Editing a small binder for a Sphingomonas DUF6916 protein

The target is a DUF6916 domain-containing protein from Sphingomonas: MTDTQPLPRQIKIEEFLPLVDKTFEVHCDPRNVHLTLIKAIPGRQRAFDDRPPFTLIFHSTPDILLVDGLYVMKSAGFGPDSIFIAPTVAAPGAAPGYYYQAVFN

The starting binder is: SRLRPSGDELLQILWFIINNRPDVSEAMVESLARRYSADEILSAMLSLLEKNRSRFSPEEFERKRRGIIDFYRRYLA

Modelled complex:
Amino acid sequence: MTDTQPLPRQIKIEEFLPLVDKTFEVHCDPRNVHLTLIKAIPGRQRAFDDRPPFTLIFHSTPDILLVDGLYVMKSAGFGPDSIFIAPTVAAPGAAPGYYYQAVFN
Amino acid sequence: SRLRPSGDELLQILWFIINNRPDVSEAMVESLARRYSADEILSAMLSLLEKNRSRFSPEEFERKRRGIIDFYRRYLA
């Protein structure tokens, strides 16, 4: 896959809003896993920005722990495409497991 | 049992940076810097751009090459 890479596309919050509470397949070593998208949070609007910033919050069951990294992810109507996620703190009262954020500045 | 990205994650991150994908984040840059020296990252980006020279006009190629050097100065040096 190194000889011809597609040019990256712009990813917008509107792609994720209908997928809140849905699962995403995440391509990992040694095995693929699933995360649930639990929030899509609009960020502060910047003047003349083609893509408004936003943050996604994903959740995994406690048996799944991902390191930060750029993961190929897909869900119904999304992807496959690459999203950088990193561990984040759980909100108060959150379900057990691990939480990850993806920041689109 | 820690999981990590499948495939060539480094190459994909570098490609996003070279093409100024607007979702390049501080976390992504910090992840690279933990794993590679600044000179390794610079050399890899320039090599990846060169392998793809035919995909860009000469003007686009030079703009991307300058962008790589600017990224190195801003985030890695």

Every structure and binding outcome here is a computed prediction, not a measurement.

1. How does the W15L, D23M variant bind compared with the starting design? Binder W15, in helix 1, packs against target Q5 and P8 and hydrogen-bonds to the P6 backbone, while loop residue D23 rests on target F104. It is predicted to bind much more weakly, so the start remains the incumbent, the best design so far. L15 reaches only target P8, and M23 shifts to V103. Leucine lacks tryptophan's broad ring and hydrogen-bond donor, which may explain part of the loss.

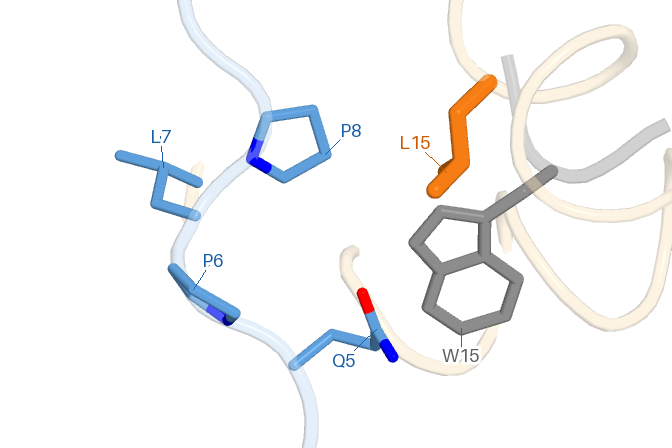
W15L beside target Q5, P6 and P8, with the old side chain gray, the new one orange and target residues blue. Throughout, dashed lines are the polar contacts of just the one model drawn; the text goes by what most predictions agree on, which may be fewer bonds.

2. Do Q12F and N19L raise, lower or preserve binding? Both sit in helix 1, where Q12 touches target L70 and N19 touches target P8. They lower predicted binding sharply. F12 still meets L70 and L19 adds target L7, but binder W15 loses its hydrogen bond. Extra hydrophobic surface apparently does not pay here, though the contacts hardly explain so large a drop.

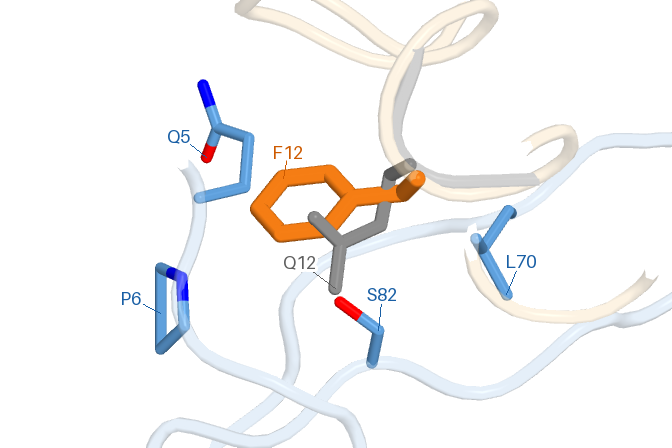
Q12F near target L70 and S82.

3. Do N20R, R21P and A27L weaken binding? In the loop after helix 1, N20 has no steady partner and R21 grazes target P8; in helix 2, A27 touches target F84. No, they strengthen it in the prediction, and this design becomes the incumbent. R20 lies along target P8, R9 and Q10, P21 makes no lasting contact, and L27 spans target F84, Q101 and V103. Leucine plausibly covers strand surface that alanine cannot reach, but the three edits share the credit.

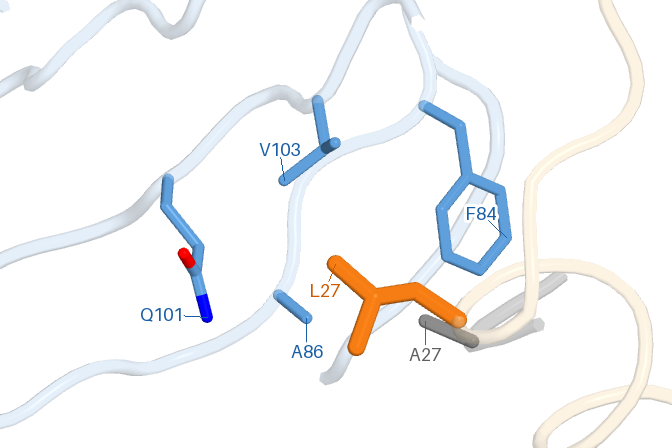
A27L with target F84, Q101 and V103.

4. What is the verdict on P22W with L27Q? Loop residue P22 only brushes target N105, while L27 covers target F84, Q101 and V103. Neutral: predicted binding is about flat, and the incumbent stays. W22 packs on target P8 and R9 and gains hydrogen bonds involving R9 and R51, while Q27 lets go of V103. A gain may offset a loss, or neither edit may matter much.

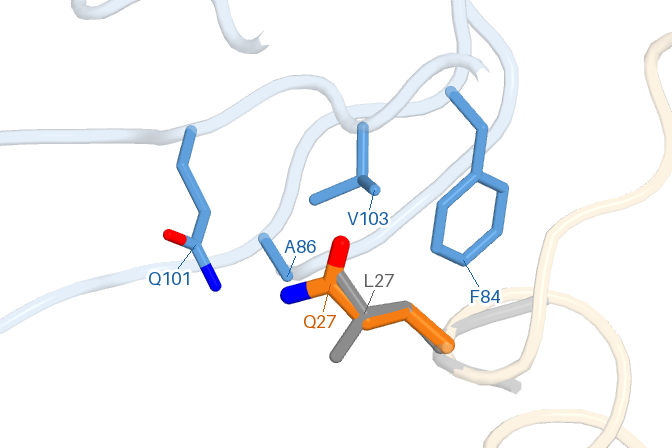
L27Q with target F84, Q101 and V103.

5. Do R2E and L27E make the complex less stable? R2, in the binder's N-terminal loop, packs on target L65, and L27 occupies its patch around target F84. Yes, the modelled association becomes less stable. E2 touches target L65 and V67, E27 keeps F84 and V103, and binder S31 loses its hydrogen bond to target D68. A carboxylate against that largely nonpolar patch probably pays a price for shedding water.

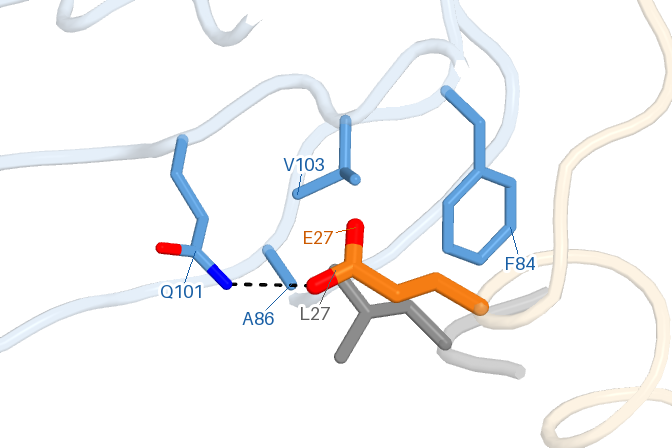
L27E with target F84 and V103.

6. Are L3Y, R20Q and S25R predicted to strengthen or weaken binding? L3 nestles among target C28, P30, V33 and L66, its backbone hydrogen-bonded to L65, V67 and Y71. R20 lies along target P8 to Q10, and loop residue S25 skims V103 and N105. They are predicted to weaken it greatly. No reliable bound arrangement emerges, so there are no new contacts to read. Tyrosine may be too bulky for the leucine's pocket, but the other edits could also be responsible.

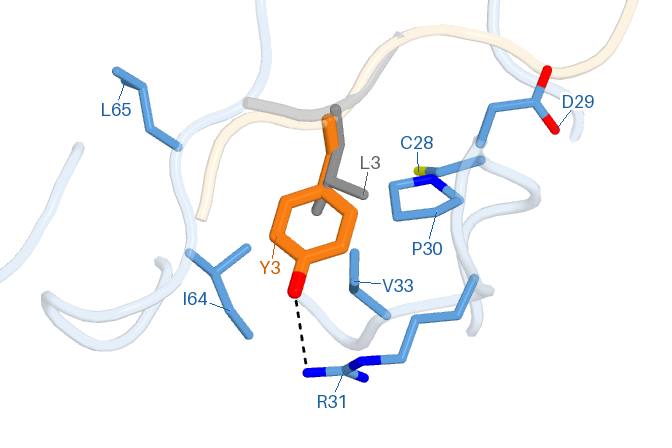
L3Y amid target C28, P30 and V33.

7. How does the S6T, D23T, V24H variant compare with the incumbent? All three positions are in loops: S6 hydrogen-bonds to the backbone of target H27 and touches C28, D23 now forms a salt bridge with target R51, and V24 grazes N105. Its predicted binding is far weaker. T6 touches target C28 and D29 but drops the H27 bonds, T23 cannot supply the salt bridge, and H24 barely reaches F104. The missing polar contacts are a likely cause.

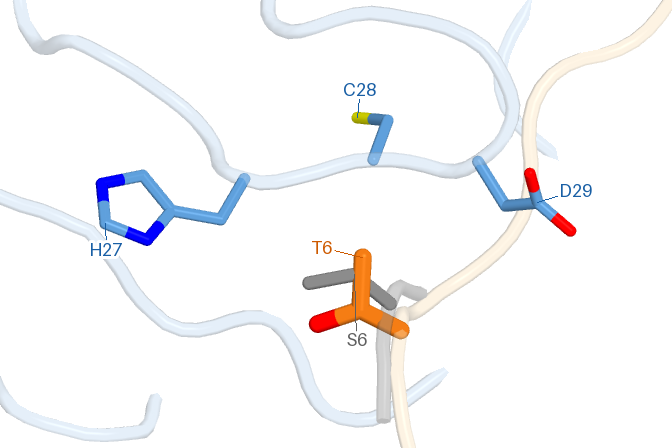
S6T beside target H27, C28 and D29.

8. Do P5N and R20F raise, lower or preserve binding? P5, in the N-terminal loop, sits on target G69, L70 and Y71, and R20 runs along target P8, R9 and Q10. They lower it steeply in the model. N5 trades its packing for one hydrogen bond to the L70 backbone, while F20 keeps arginine's three neighbours. Proline's compact, rigid ring may be hard to replace on this strand, though losing arginine's charge could matter too.

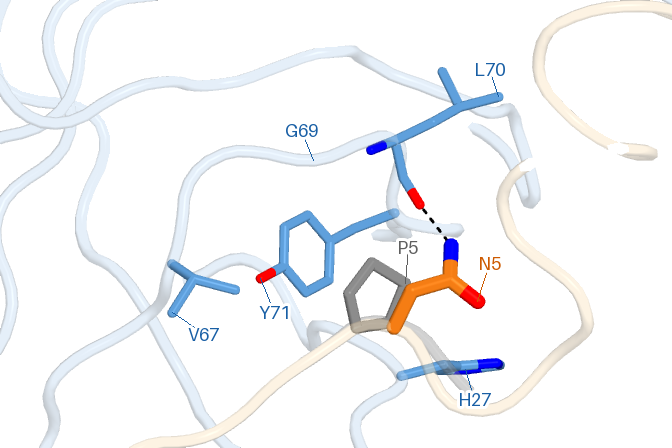
P5N with target G69, L70 and Y71.

9. Do R4N and R20Y weaken binding? R4, in the N-terminal loop, pairs its backbone with target D29, and R20 contacts target P8 through Q10. Yes, predicted binding falls a long way. N4 keeps the pairing and adds target V67; Y20 packs on P8 and R9 and hydrogen-bonds to the P8 backbone, but leaves Q10. These contacts do not explain the fall. Both edits remove a positive charge, which might count near the target's acidic residues.

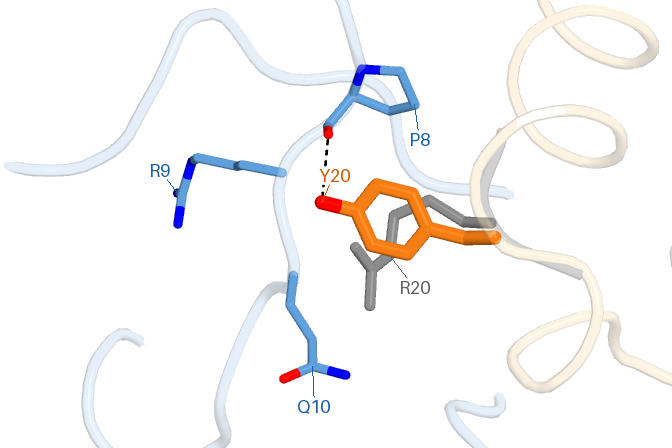
R20Y beside target P8, R9 and Q10.

10. What is the verdict on E26P with R35K? Both are in helix 2, where E26 scarcely touches target N105 and R35 has no regular partner. Favourable: predicted binding goes up, and this design takes over as the incumbent. P26 packs on target V103 and N105, while K35 stays out of contact. Binder S25 gains a hydrogen bond to the V103 backbone, and binder M28 reaches target L70. Proline suits the first turn of a helix and may seat this one better, although it is not tested alone.

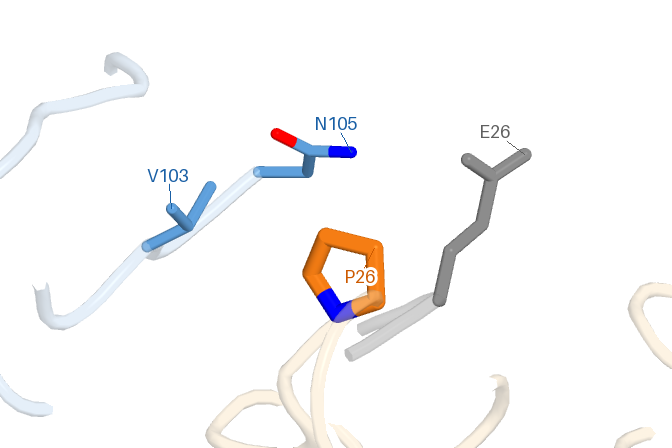
E26P with target V103 and N105.

11. Do R4E, E9S and S25D make the complex less stable? R4 pairs with the backbone of target D29, E9 in helix 1 hydrogen-bonds to that of target L70, and S25 to that of V103. Yes, the computed association is much less stable. E4 keeps its pairing, but S9 and D25 lose their bonds, and binder R20 loses the salt bridge it makes to target D81 in the incumbent. Serine is probably too short to reach L70, aspartate lacks serine's hydroxyl donor, and E4 may repel D29.

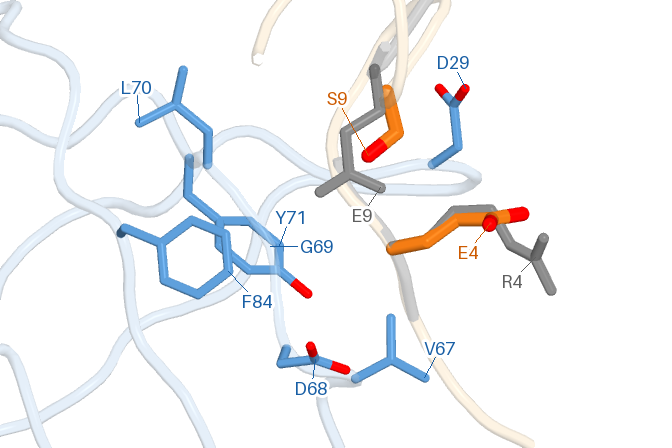
R4E and E9S near target D29, G69 and L70.

12. Are R2H, R20E and P22Y predicted to strengthen or weaken binding? R2 packs on target L65 and V67. R20 bridges to target D81 despite lying against the like-charged R9, and P22 now touches target P8 and Q10, its backbone bonded to R51. They are predicted to weaken it substantially. H2 keeps both contacts, but E20 packs on P8 and R9 without the bridge, Y22 disengages, and binder D23 loses its hold on target Q10 and I11. The loop seems to lose its seating, despite relief of the charge repulsion with R9.

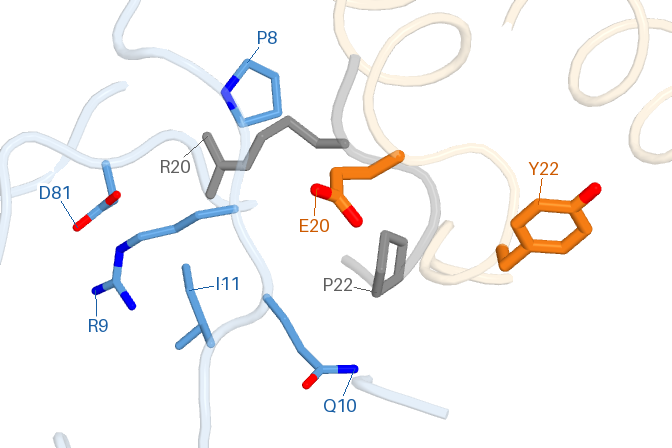
R20E and P22Y near target P8, R9, Q10 and D81.

13. How does the L3E, S25A, K64L variant compare with the incumbent? L3 fills the pocket by target C28 and V33, S25 bonds to the target V103 backbone, and K64, in helix 4, has no steady partner. It is expected to bind far more weakly. The model cannot place this binder with confidence. Burying a charge in the leucine's nonpolar pocket is a plausible culprit, and alanine also removes the hydroxyl at 25.

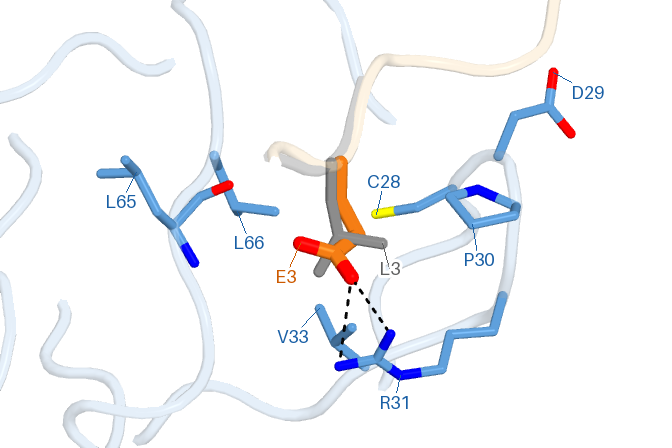
L3E amid target C28, P30, V33 and L66.

14. Do S1M and D23I raise, lower or preserve binding? S1, at the binder's tip, brushes target L65. D23 packs on target Q10 and I11, hydrogen-bonds to the I11 backbone and bridges to R51. They lower predicted binding by a wide margin. M1 gains target P30 and backbone bonds to D63 and L65, but I23 only grazes its neighbours, and binder S25 loses its bond to V103. The added grip at the tip apparently cannot replace the aspartate's polar network.

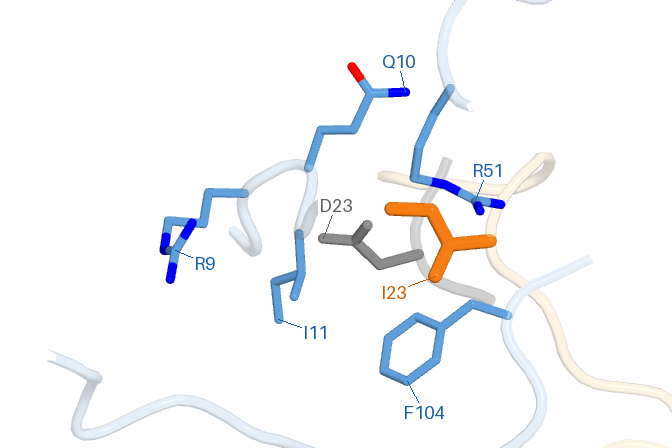
D23I near target Q10, I11 and R51.

15. Do L3A, D23N and S25Y weaken binding? L3 sits in its pocket, D23 links target I11 and R51, and S25 holds the target V103 backbone. Yes, the model has it clearly weaker. A3 keeps the backbone bonds and touches target C28, I64 and L66, but loses P30 and V33. N23 merely packs on R51, and Y25 swaps the hydrogen bond for contact with target F104. A partly emptied pocket and the lost polar bonds probably share the blame.

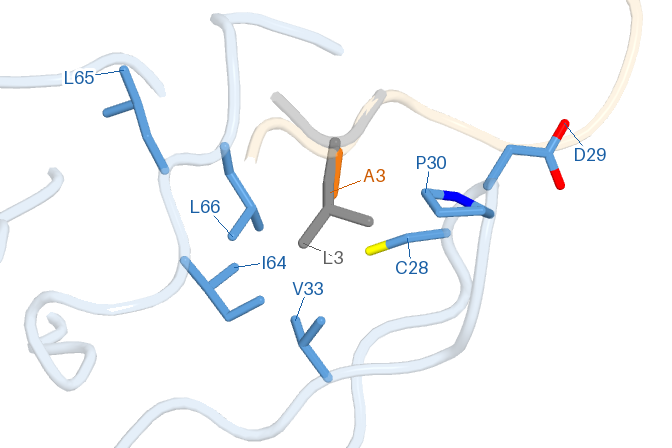
L3A with target C28, P30, V33 and L66.

16. What is the verdict on P5I with R34T? P5 rests on target G69, L70 and Y71, and R34, in helix 2, forms a salt bridge with target D68. Unfavourable: predicted binding goes far down. Neither new residue finds a steady partner, and binder L3 and E9 lose hydrogen bonds to target Y71 and L70. As with asparagine, the packing at 5 disappears, suggesting that proline's shape matters more than hydrophobicity alone; the broken bridge may add to the cost.

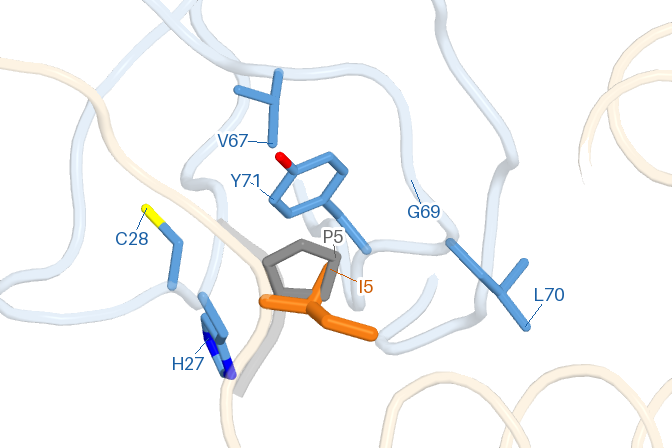
P5I near target G69, L70 and Y71.

17. Do L3F, F16W and L27Y make the complex less stable? L3 occupies its pocket, F16 in helix 1 touches target L70 and S82, and L27 covers target F84, Q101 and V103. Yes, the predicted association is far less stable. Yet F3 adds target R31 and I64, W16 reaches P8, F84 and F104, and Y27 hydrogen-bonds to Q101 while leaving F84. Binder R20 loses its bridge to target D81. Three larger side chains may crowd the interface, so more contact need not mean a better fit.

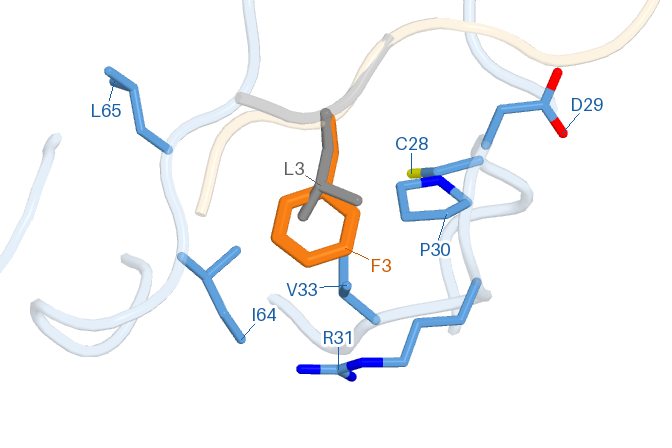
L3F amid target C28, P30, R31, V33 and I64.

The best design is the incumbent from round 10, carrying N20R, R21P, E26P, A27L and R35K. It is predicted to bind far better than the start, with a confidently modelled interface.

Its sequence is: SRLRPSGDELLQILWFIINRPPDVSPLMVESLARKYSADEILSAMLSLLEKNRSRFSPEEFERKRRGIIDFYRRYLA

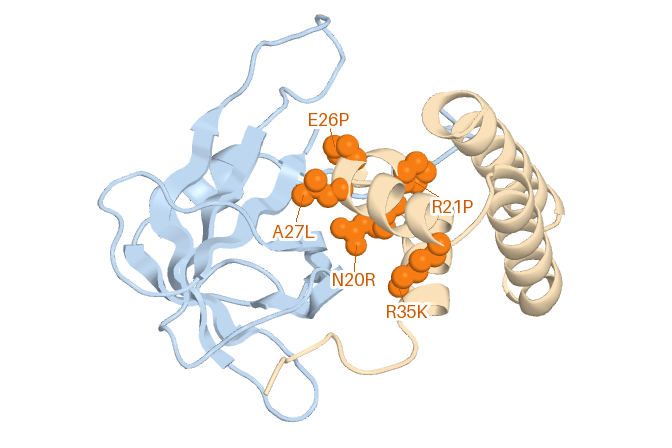
The final complex, with the target pale blue, the binder pale orange and side chains that differ from the start as orange spheres.

What does this target want? Since edits come in groups, preferences at single positions are inferences. The predictions favor an N-terminal loop whose backbone bonds to target D29, L65 and V67, with a medium-sized nonpolar leucine at binder position 3 and proline at 5. On helix 2, they favor proline at 26 against target V103 and N105, and leucine at 27 beside target F84, though glutamine there is tolerated alongside P22W. Binder I13, F16 and M28 supply hydrophobic cover for target L70.

Around that packing, the predictions favor specific polar partners: binder R20 for target D81, D23 for R51 and I11, S31 and R34 for D68, and E9 and S25 for the backbones of L70 and V103. They argue against acidic side chains at binder positions 3 and 27, aromatic bulk at 3, replacing P5, R20 or D23, and trading well-placed hydrogen bonds or salt bridges for extra hydrophobic contact.